Scientist: The target is the acyl carrier protein of Phenylobacterium aquaticum: MIERIRKLVAEFAGTNVDVGKLGDDGDLYRAGMTSHASVQLMLGLEEAFDIEFPEDLLTPDTFSSISAIAKALDGLGVGVAS

The starting antibody Fv, numbered sequentially along each chain, is: VH: DVQLQESGPSLVKPSQTLSLTCSVTGDSGRFNIWSWIRKFPGNRLEYMGYVFFDGDIFYNPSLKSRISITRDTSKNQYYLDLNSVTTEDTATYYCANLLSYYWGQGTLVTVSA VL: DIVLTQSPATLSVTPGNSVSLSCRASQSVGRFFHWYQQKSHESPRLLIKYAKRLGSGIPSRFRGRGRGTRFRLSINSVETEDFGMYFCQQFNLDYTTFGGGTKLEIK

Structure prediction before any mutation:
């Protein structure tokens, strides 16, 4: 799951974000992700994982790092069936 | 649930500024895009602009010279100003949350002398 | 701009029959494509998001499908509550555009 999230961040978080130099806990906004890019990332996650984020998870913090995204997806049951 | 309500004048004279308010109530989450969208006679829909959760704003390029969108986060209100209106700006104006797909009821604004 | 062309402009149907509505994009829109319903004097209501995912509370008689530049909305066994306007939307945050609409009316 982490590698799949990392690919989506590389695709959607914007050209200013160097995902290769970013740890899983690295703050995406400080790394250059704009509010526009964060919404595109959220939409890309919904499409890729076939989910709908509930309103209580629709906060900037949810998309602030790869590990924050992974925690949110895990709480929604994504990747539990292995 | 989020509720949206448009308010403002229903009649505006040509060359004046059309000014509308979107009032938002309920759980309005901190990760949102608020948009103004209008529906013309004949059912054509056009987005006008977006306000992001951090205050960043995107305008439809066709309107960029005459549109202004602002917000008052303390009142949870979003404002639309459209300058120099003509009869072609007659439409039903909606505010909407583009991530949760909630739309307001819409308000008809007629531009007429 | 991405132009969405909906057809037909008007579709007359007897309740109980099935119909299909089309929307064509001038260039590929990926999977960010939605269908809305708007009844008289109401706000638009999301029907289908991401081309095929039913919106919350939408009956299973609605079905979205499509690939590339061509998208369809099917309504199996139309009910009287289904009459109204149907709009397609491509949702790119830099710009979004809407189709011109299809009016579904009773025959």
């Amino acid at each position: 799951m982490i590698e799949r999230i990392r690919k989506l961040v590389a695709e959607f978080a914007g050209t200013n974000v160097d995902v290769g130099k970013l740890g899983d806990d690295g703050d995406l906004y400080r790394a250059g992700m704009t509010s526009h890019a964060s919404v595109q990332l959220m939409l890309g996650l919904e499409e890729a994982f076939d989910i709908e984020f509930p309103e209580d998870l629709l906060t900037p913090d949810t998309f602030s790092s790869i590990s924050a995204i992974a925690k949110a997806l895990d709480g929604l049951g994504v990747g539990v069936a292995s | 649930d989020v509720q949206l309500q448009e308010s403002g004048p229903s009649l505006v004279k040509p060359s004046q500024t059309l000014s509308l308010t979107c009032s938002v109530t309920g759980d309005s989450g901190r990760f949102n895009i608020w948009s103004w969208i209008r529906k013309f006679p004949g059912n054509r829909l056009e987005y006008m602009g977006y306000v992001f959760f951090d205050g960043d704003i995107f305008y439809n390029p066709s309107l960029k010279s005459r549109i202004s969108i602002t917000r008052d986060t303390s009142k949870n209100q979003y404002y639309l100003d459209l300058n120099s209106v003509t009869t072609e700006d007659t439409a039903t104006y909606y505010c909407a949350n583009l991530l949760s797909y909630y739309w307001g009821q819409g308000t008809l604004v007629t531009v007429s002398a | 701009d991405i132009v969405l062309t909906q057809s037909p402009a008007t579709l007359s149907v007897t309740p109980g029959n099935s119909v299909s509505l089309s929307c064509r994009a001038s260039q590929s829109v990926g999977r960010f494509f939605h269908w809305y319903q708007q009844k008289s004097h109401e706000s638009p209501r999301l029907l289908i998001k991401y081309a095929k995912r039913l919106g919350s509370g939408i009956p299973s008689r609605f079905r979205g499908r499509g690939r590339g530049t061509r998208f369809r909305l099917s309504i199996n066994s139309v009910e009287t509550e289904d009459f109204g306007m149907y709009f397609c939307q491509q949702f790119n945050l830099d710009y979004t555009t809407f189709g011109g609409g299809t009016k579904l009316e009773i025959k």

Colleague: All structures and effects on binding here are a model's predictions, not measurements.

Scientist: What comes of heavy-chain arginine 30 to serine, with light-chain lysine 52 to histidine and phenylalanine 91 to valine?

Colleague: The predicted effect is positive, so this variant becomes the parent. Ser30 and His52 only graze the target, and Val91 loosens the old contact with target Leu43. Light-chain Phe32 gains target Glu47, but no single change can take the credit.

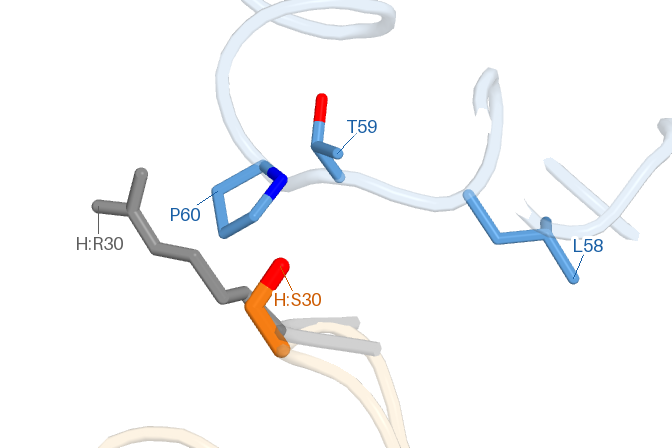
Heavy-chain arginine 30 to serine near target Leu58, Thr59 and Pro60, with the old side chain gray, the new orange and the target blue. Dashes in these pictures mark polar contacts in a single prediction; some don't hold up in repeat predictions, and the text doesn't count them.

Scientist: And heavy-chain glycine 29 to valine?

Colleague: The calculation strongly disfavors it. Neither residue holds the target, yet nearby Phe31 loses target Ser38, Val39 and Met42. A branched side chain may distort this first heavy-chain loop.

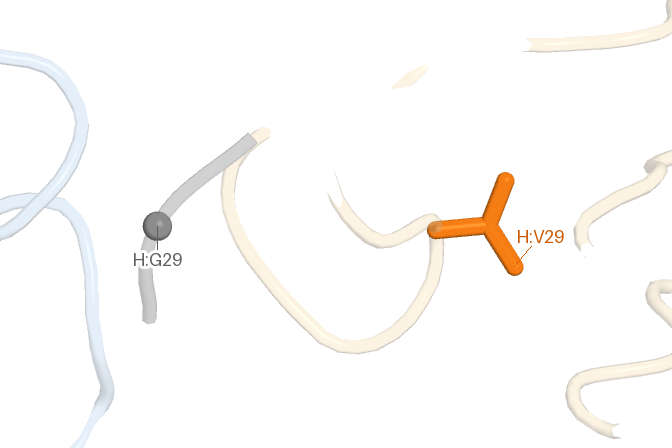
Heavy-chain glycine 29 to valine, with the old binder laid onto the new pose.

Scientist: Suppose that valine comes with heavy-chain phenylalanine 31 to leucine.

Colleague: That is predicted to destabilize the complex greatly. Phe31 lies against a largely hydrophobic patch of target Ser38, Val39, Met42, Leu58, Thr59, Pro60 and Phe63, whereas Leu31 just brushes Glu55, Leu58 and Thr59. Val29 is damaging alone, so leucine need not be responsible.

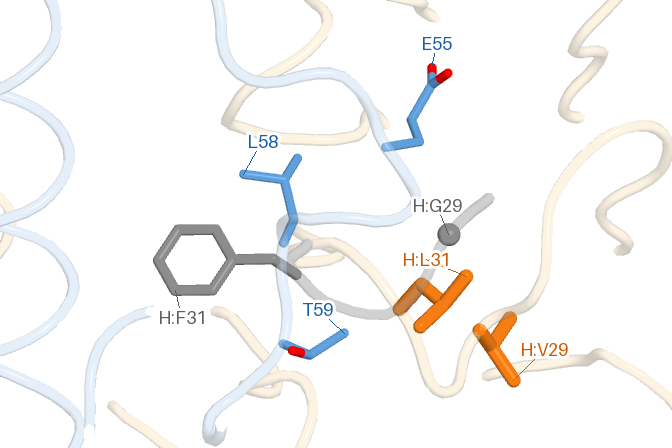
Heavy-chain phenylalanine 31 to leucine and glycine 29 to valine by target Glu55, Leu58 and Thr59, with the old binder overlaid on the new pose.

Scientist: What about light-chain arginine 53 to lysine, asparagine 92 to aspartate and leucine 93 to phenylalanine?

Colleague: The predicted effect is neutral, and the parent stays. Lys53 gives up arginine's salt bridges to target Asp50 and Glu52 but hydrogen-bonds to the Ile51 backbone. Phe93 keeps target Val39 and Leu43, and position 92 remains peripheral.

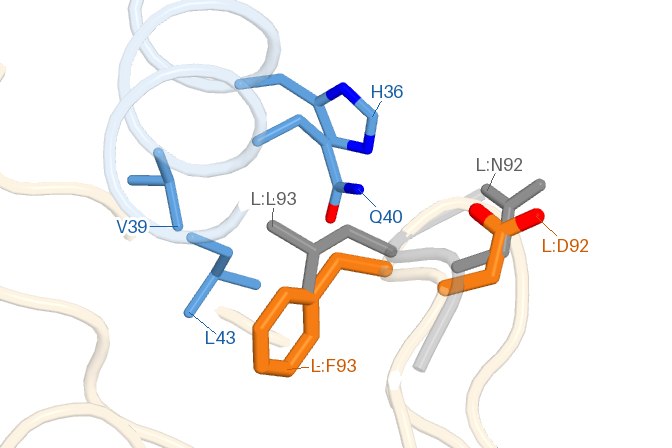
Light-chain leucine 93 to phenylalanine and asparagine 92 to aspartate beside target His36, Val39, Gln40 and Leu43.

Scientist: How about heavy-chain leucine 99 to alanine, plus light-chain asparagine 92 to tyrosine and aspartate 94 to serine?

Colleague: The predicted effect is strongly negative. Alanine, probably too short, loses leucine's hold on target Val39 and Met42. Ser94 drops a hydrogen bond to target His36, Tyr92 makes only glancing contact, and neighboring Leu93 loses much of its packing, so the blame may be shared.

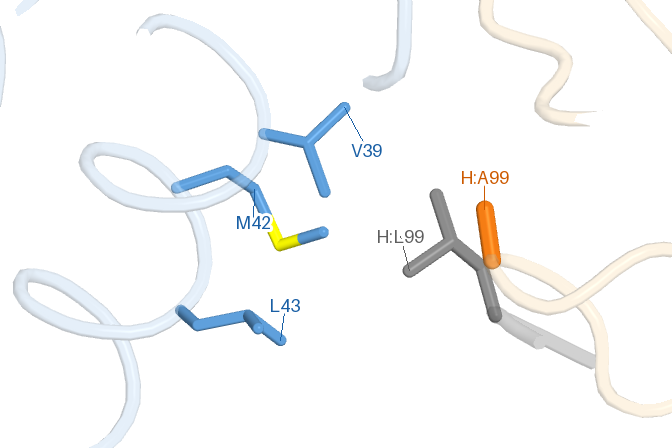
Heavy-chain leucine 99 to alanine near target Val39, Met42 and Leu43.

Scientist: Light-chain tyrosine 50 to leucine and arginine 53 to tyrosine?

Colleague: The pair is disfavored by the calculation. Leu50 still meets target Glu47 but cannot hydrogen-bond to Glu46. Tyr53 hydrogen-bonds to target Asp50 in place of arginine's salt bridges. This acidic stretch may prefer the original donors and charge, despite new salt bridges elsewhere.

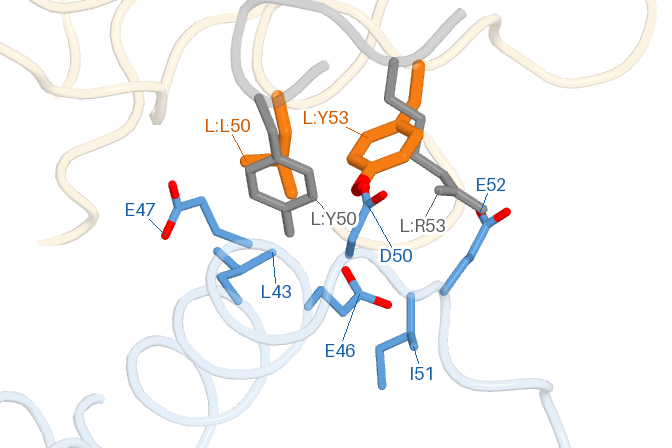
Light-chain arginine 53 to tyrosine and tyrosine 50 to leucine facing target Glu46, Glu47, Asp50 and Glu52.

Scientist: What of heavy-chain phenylalanine 31 to tryptophan and phenylalanine 58 to methionine, with light-chain tyrosine 50 to glycine?

Colleague: They are predicted to destabilize the complex. Trp31 covers the same patch as before, and Met58 keeps target His36. Gly50 abandons target Glu46 and Glu47, making it the likeliest cause.

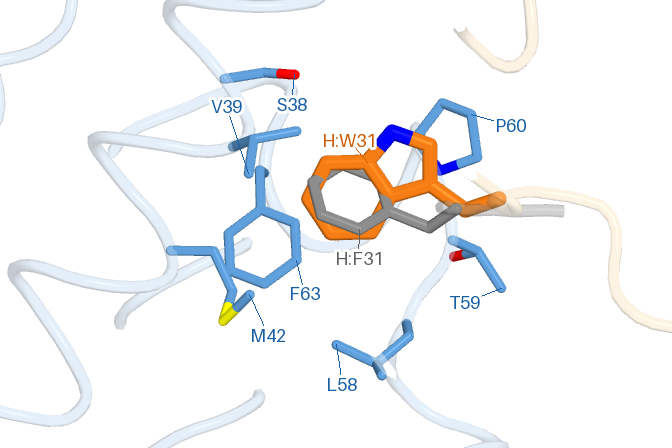
Heavy-chain phenylalanine 31 to tryptophan against target Val39, Met42, Leu58 and Phe63.

Scientist: And heavy-chain leucine 98 to phenylalanine alone?

Colleague: The calculation is indifferent to it. The ring reaches target Leu43, which leucine does not, but adjacent Leu99 loses target Val39, perhaps cancelling the gain.

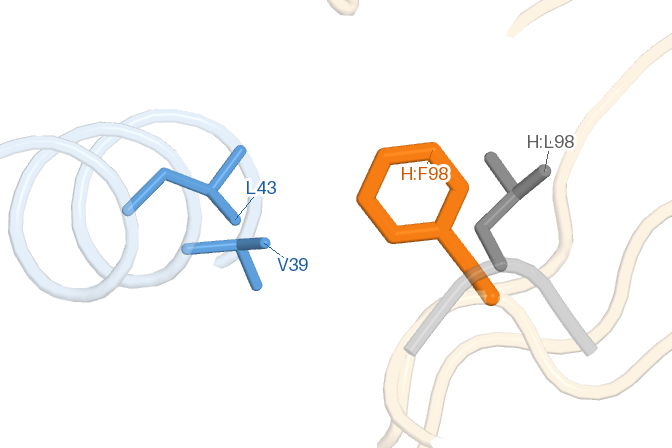
Heavy-chain leucine 98 to phenylalanine near target Val39 and Leu43.

Scientist: Take heavy-chain phenylalanine 31 to asparagine with light-chain phenylalanine 32 to aspartate.

Colleague: This is heavily disfavored by the calculation. The model cannot place the antibody reliably, so the new contacts are unknown. In the parent, Phe31 covers the hydrophobic patch and Phe32 meets target Phe12, Leu43, Gly44 and Glu47. Small polar replacements presumably suit those surfaces poorly, and aspartate could repel Glu47.

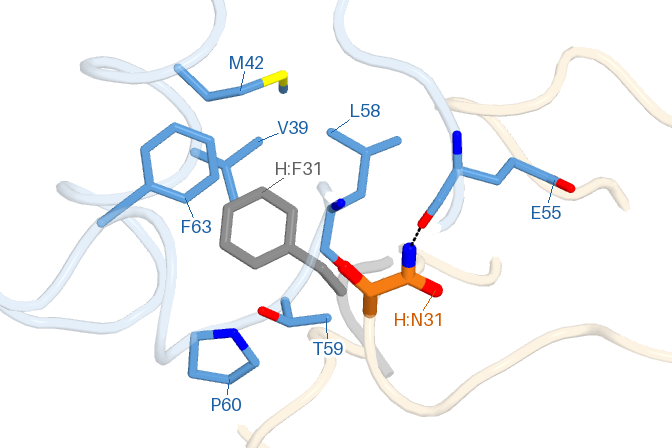
Heavy-chain phenylalanine 31 to asparagine, drawn with target Val39, Met42, Leu58 and Phe63.

Scientist: What about heavy-chain phenylalanine 31 to methionine and light-chain tyrosine 50 to lysine?

Colleague: Here the predicted effect is negative. Met31 retains the patch except for target Met42. Lys50 forms a salt bridge with target Glu46 but loses the ring's packing, and light-chain Phe32 slips off target Phe12 and Gly44. Charge alone may not replace tyrosine.

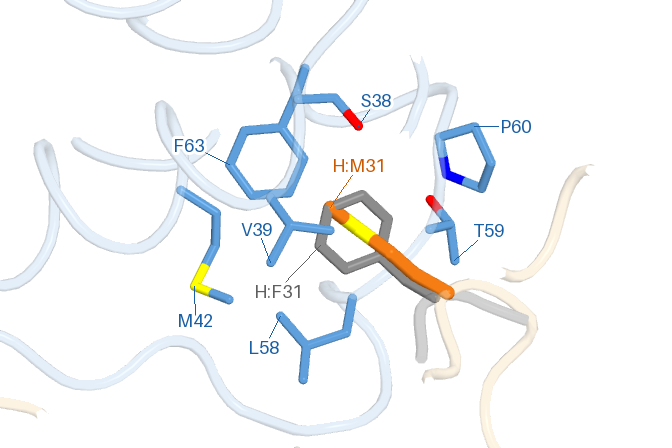
Heavy-chain phenylalanine 31 to methionine beside target Val39, Met42, Leu58 and Phe63.

Scientist: Heavy-chain leucine 99 to valine?

Colleague: It is predicted to stabilize the complex and is carried forward. Valine keeps target Met42 and releases Val39, while light-chain Lys49 gains a salt bridge to target Glu46. Perhaps a compact side chain, still longer than alanine, lets the chains settle better.

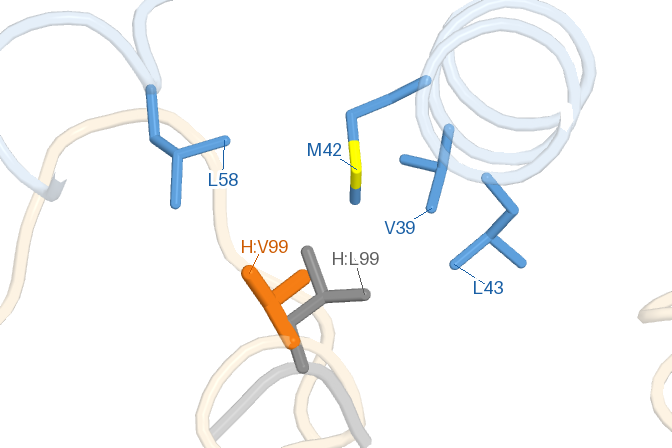
Heavy-chain leucine 99 to valine near target Val39, Met42, Leu43 and Leu58.

Scientist: And light-chain tyrosine 50 to isoleucine with arginine 53 to glutamine?

Colleague: The calculation disfavors this variant. Ile50 keeps target Leu43 and Glu47 but loses the Glu46 hydrogen bond. Gln53 bonds to that residue's backbone, yet being uncharged it forfeits the salt bridges to target Asp50 and Glu52. Either loss could matter.

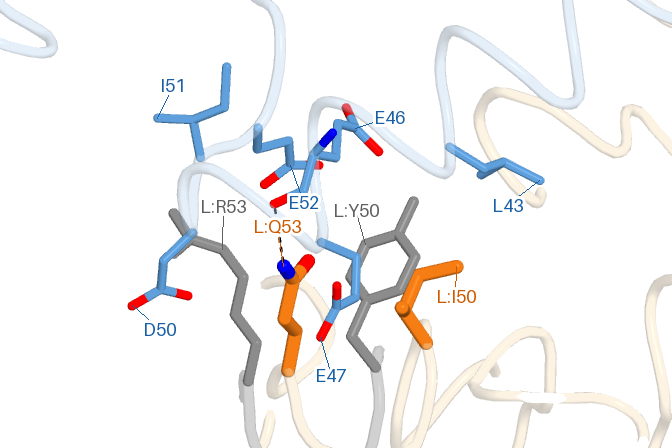
Light-chain arginine 53 to glutamine and tyrosine 50 to isoleucine facing target Leu43, Glu46, Glu47, Asp50 and Glu52.

Scientist: How do heavy-chain isoleucine 33 to alanine and light-chain phenylalanine 33 to leucine fare?

Colleague: They are favored by the calculation, giving a new parent. Ala33 loses isoleucine's contact with target Val39, and light-chain position 33 stays clear of the target either way. Heavy-chain Val99 gains target Leu58, but the contacts hardly explain the result.

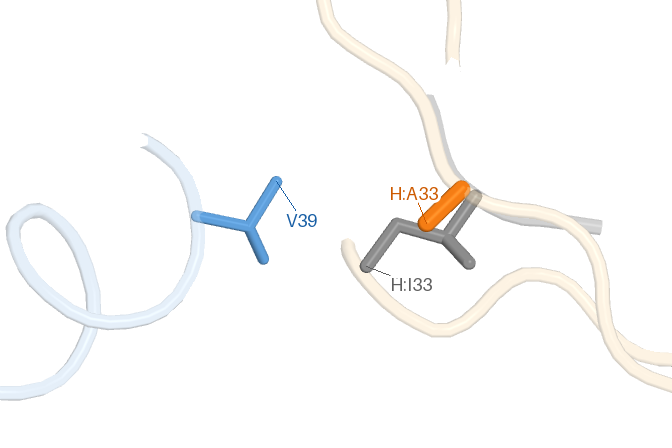
Heavy-chain isoleucine 33 to alanine beside target Val39.

Scientist: What about heavy-chain glycine 29 to serine, phenylalanine 31 to leucine and aspartate 56 to alanine?

Colleague: Predicted stability is about unchanged, so the parent stands. Ser29 picks up target Leu58 and a backbone hydrogen bond to Glu55, while position 56 remains marginal. Leu31 now covers nearly the whole patch, which suggests that Val29 caused much of the earlier loss.

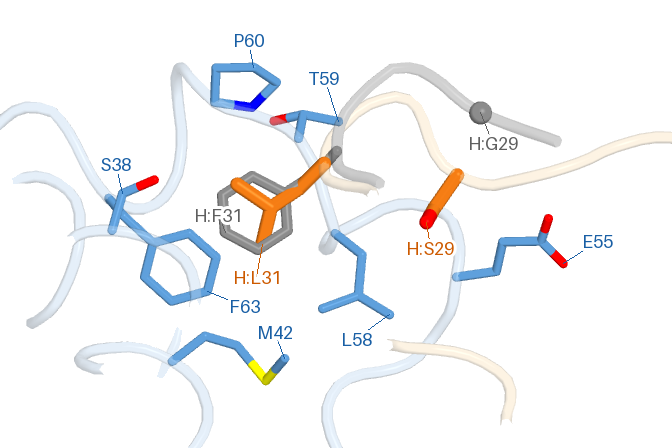
Heavy-chain phenylalanine 31 to leucine and glycine 29 to serine near target Met42, Glu55, Leu58 and Phe63.

Scientist: Heavy-chain aspartate 27 to glutamate and phenylalanine 58 to glycine?

Colleague: Together they are predicted to destabilize the complex. Glu27 loses only a faint contact with target Glu55, but Gly58 removes the ring against target His36. Other residues move onto that histidine, while heavy-chain Phe53 leaves target Ser35 and Pro60. The missing ring seems the likelier cause.

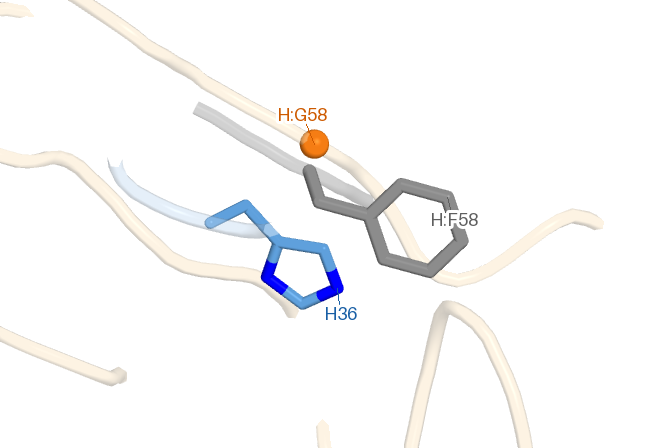
Heavy-chain phenylalanine 58 to glycine beside target His36.

Scientist: And light-chain aspartate 94 to serine by itself?

Colleague: The predicted effect is negligible, and it is not kept. Both residues only skim target His36, though light-chain Leu93 gains a backbone hydrogen bond to it. The charge looks dispensable in this parent.

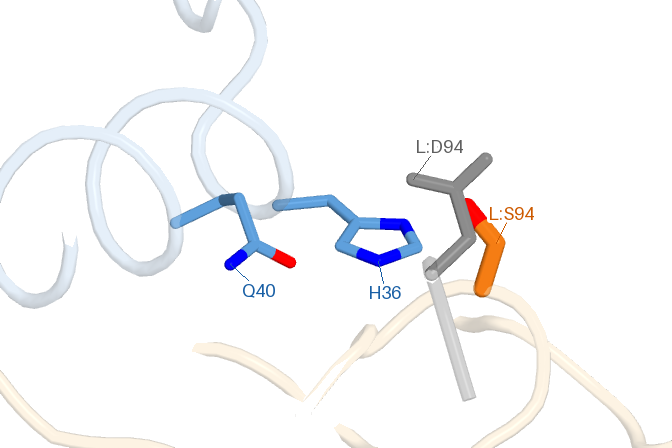
Light-chain aspartate 94 to serine near target His36 and Gln40.

Scientist: Which design comes out best overall?

Colleague: The current parent, with heavy-chain Ser30, Ala33 and Val99 and light-chain Leu33, His52 and Val91. It is predicted to form a much more stable complex than the start, with a confidently modelled interface: VH: DVQLQESGPSLVKPSQTLSLTCSVTGDSGSFNAWSWIRKFPGNRLEYMGYVFFDGDIFYNPSLKSRISITRDTSKNQYYLDLNSVTTEDTATYYCANLVSYYWGQGTLVTVSA VL: DIVLTQSPATLSVTPGNSVSLSCRASQSVGRFLHWYQQKSHESPRLLIKYAHRLGSGIPSRFRGRGRGTRFRLSINSVETEDFGMYFCQQVNLDYTTFGGGTKLEIK

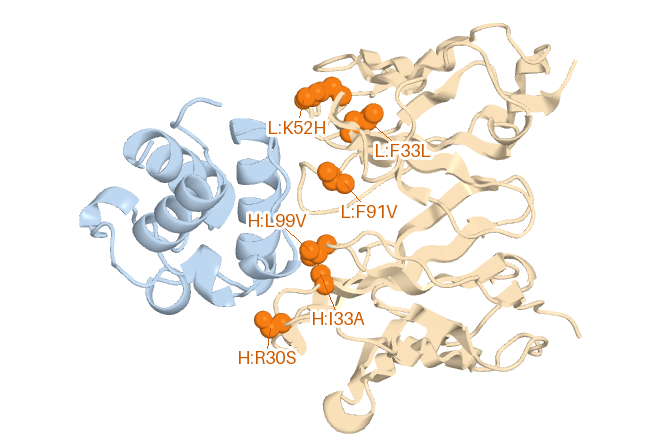
The final complex, target pale blue and binder pale orange, with side chains that differ from the start as orange spheres.

Scientist: So what does this target want from a binder?

Colleague: The predictions favor hydrophobic cover for the target patch around Val39, Met42, Leu58 and Phe63. That means a sizable nonpolar residue at heavy-chain 31, phenylalanine or possibly leucine, and a compact valine at 99. Heavy-chain Phe52, Phe53 and Phe58 cover target Ser35, His36 and Pro60, with Asp54 hydrogen-bonding to Ser35.

On the light chain, they favor rings at Phe32 and Tyr50, the latter hydrogen-bonding to target Glu46, and positive residues at 31, 49 and 53 facing target Glu46, Glu47, Asp50 and Glu52.

They clearly disfavor valine at heavy-chain 29. From combined changes only, they also argue against alanine at heavy-chain 99, glycine at heavy-chain 58, replacing light-chain Tyr50, neutralizing light-chain 53, and small polar residues at heavy-chain 31 and light-chain 32.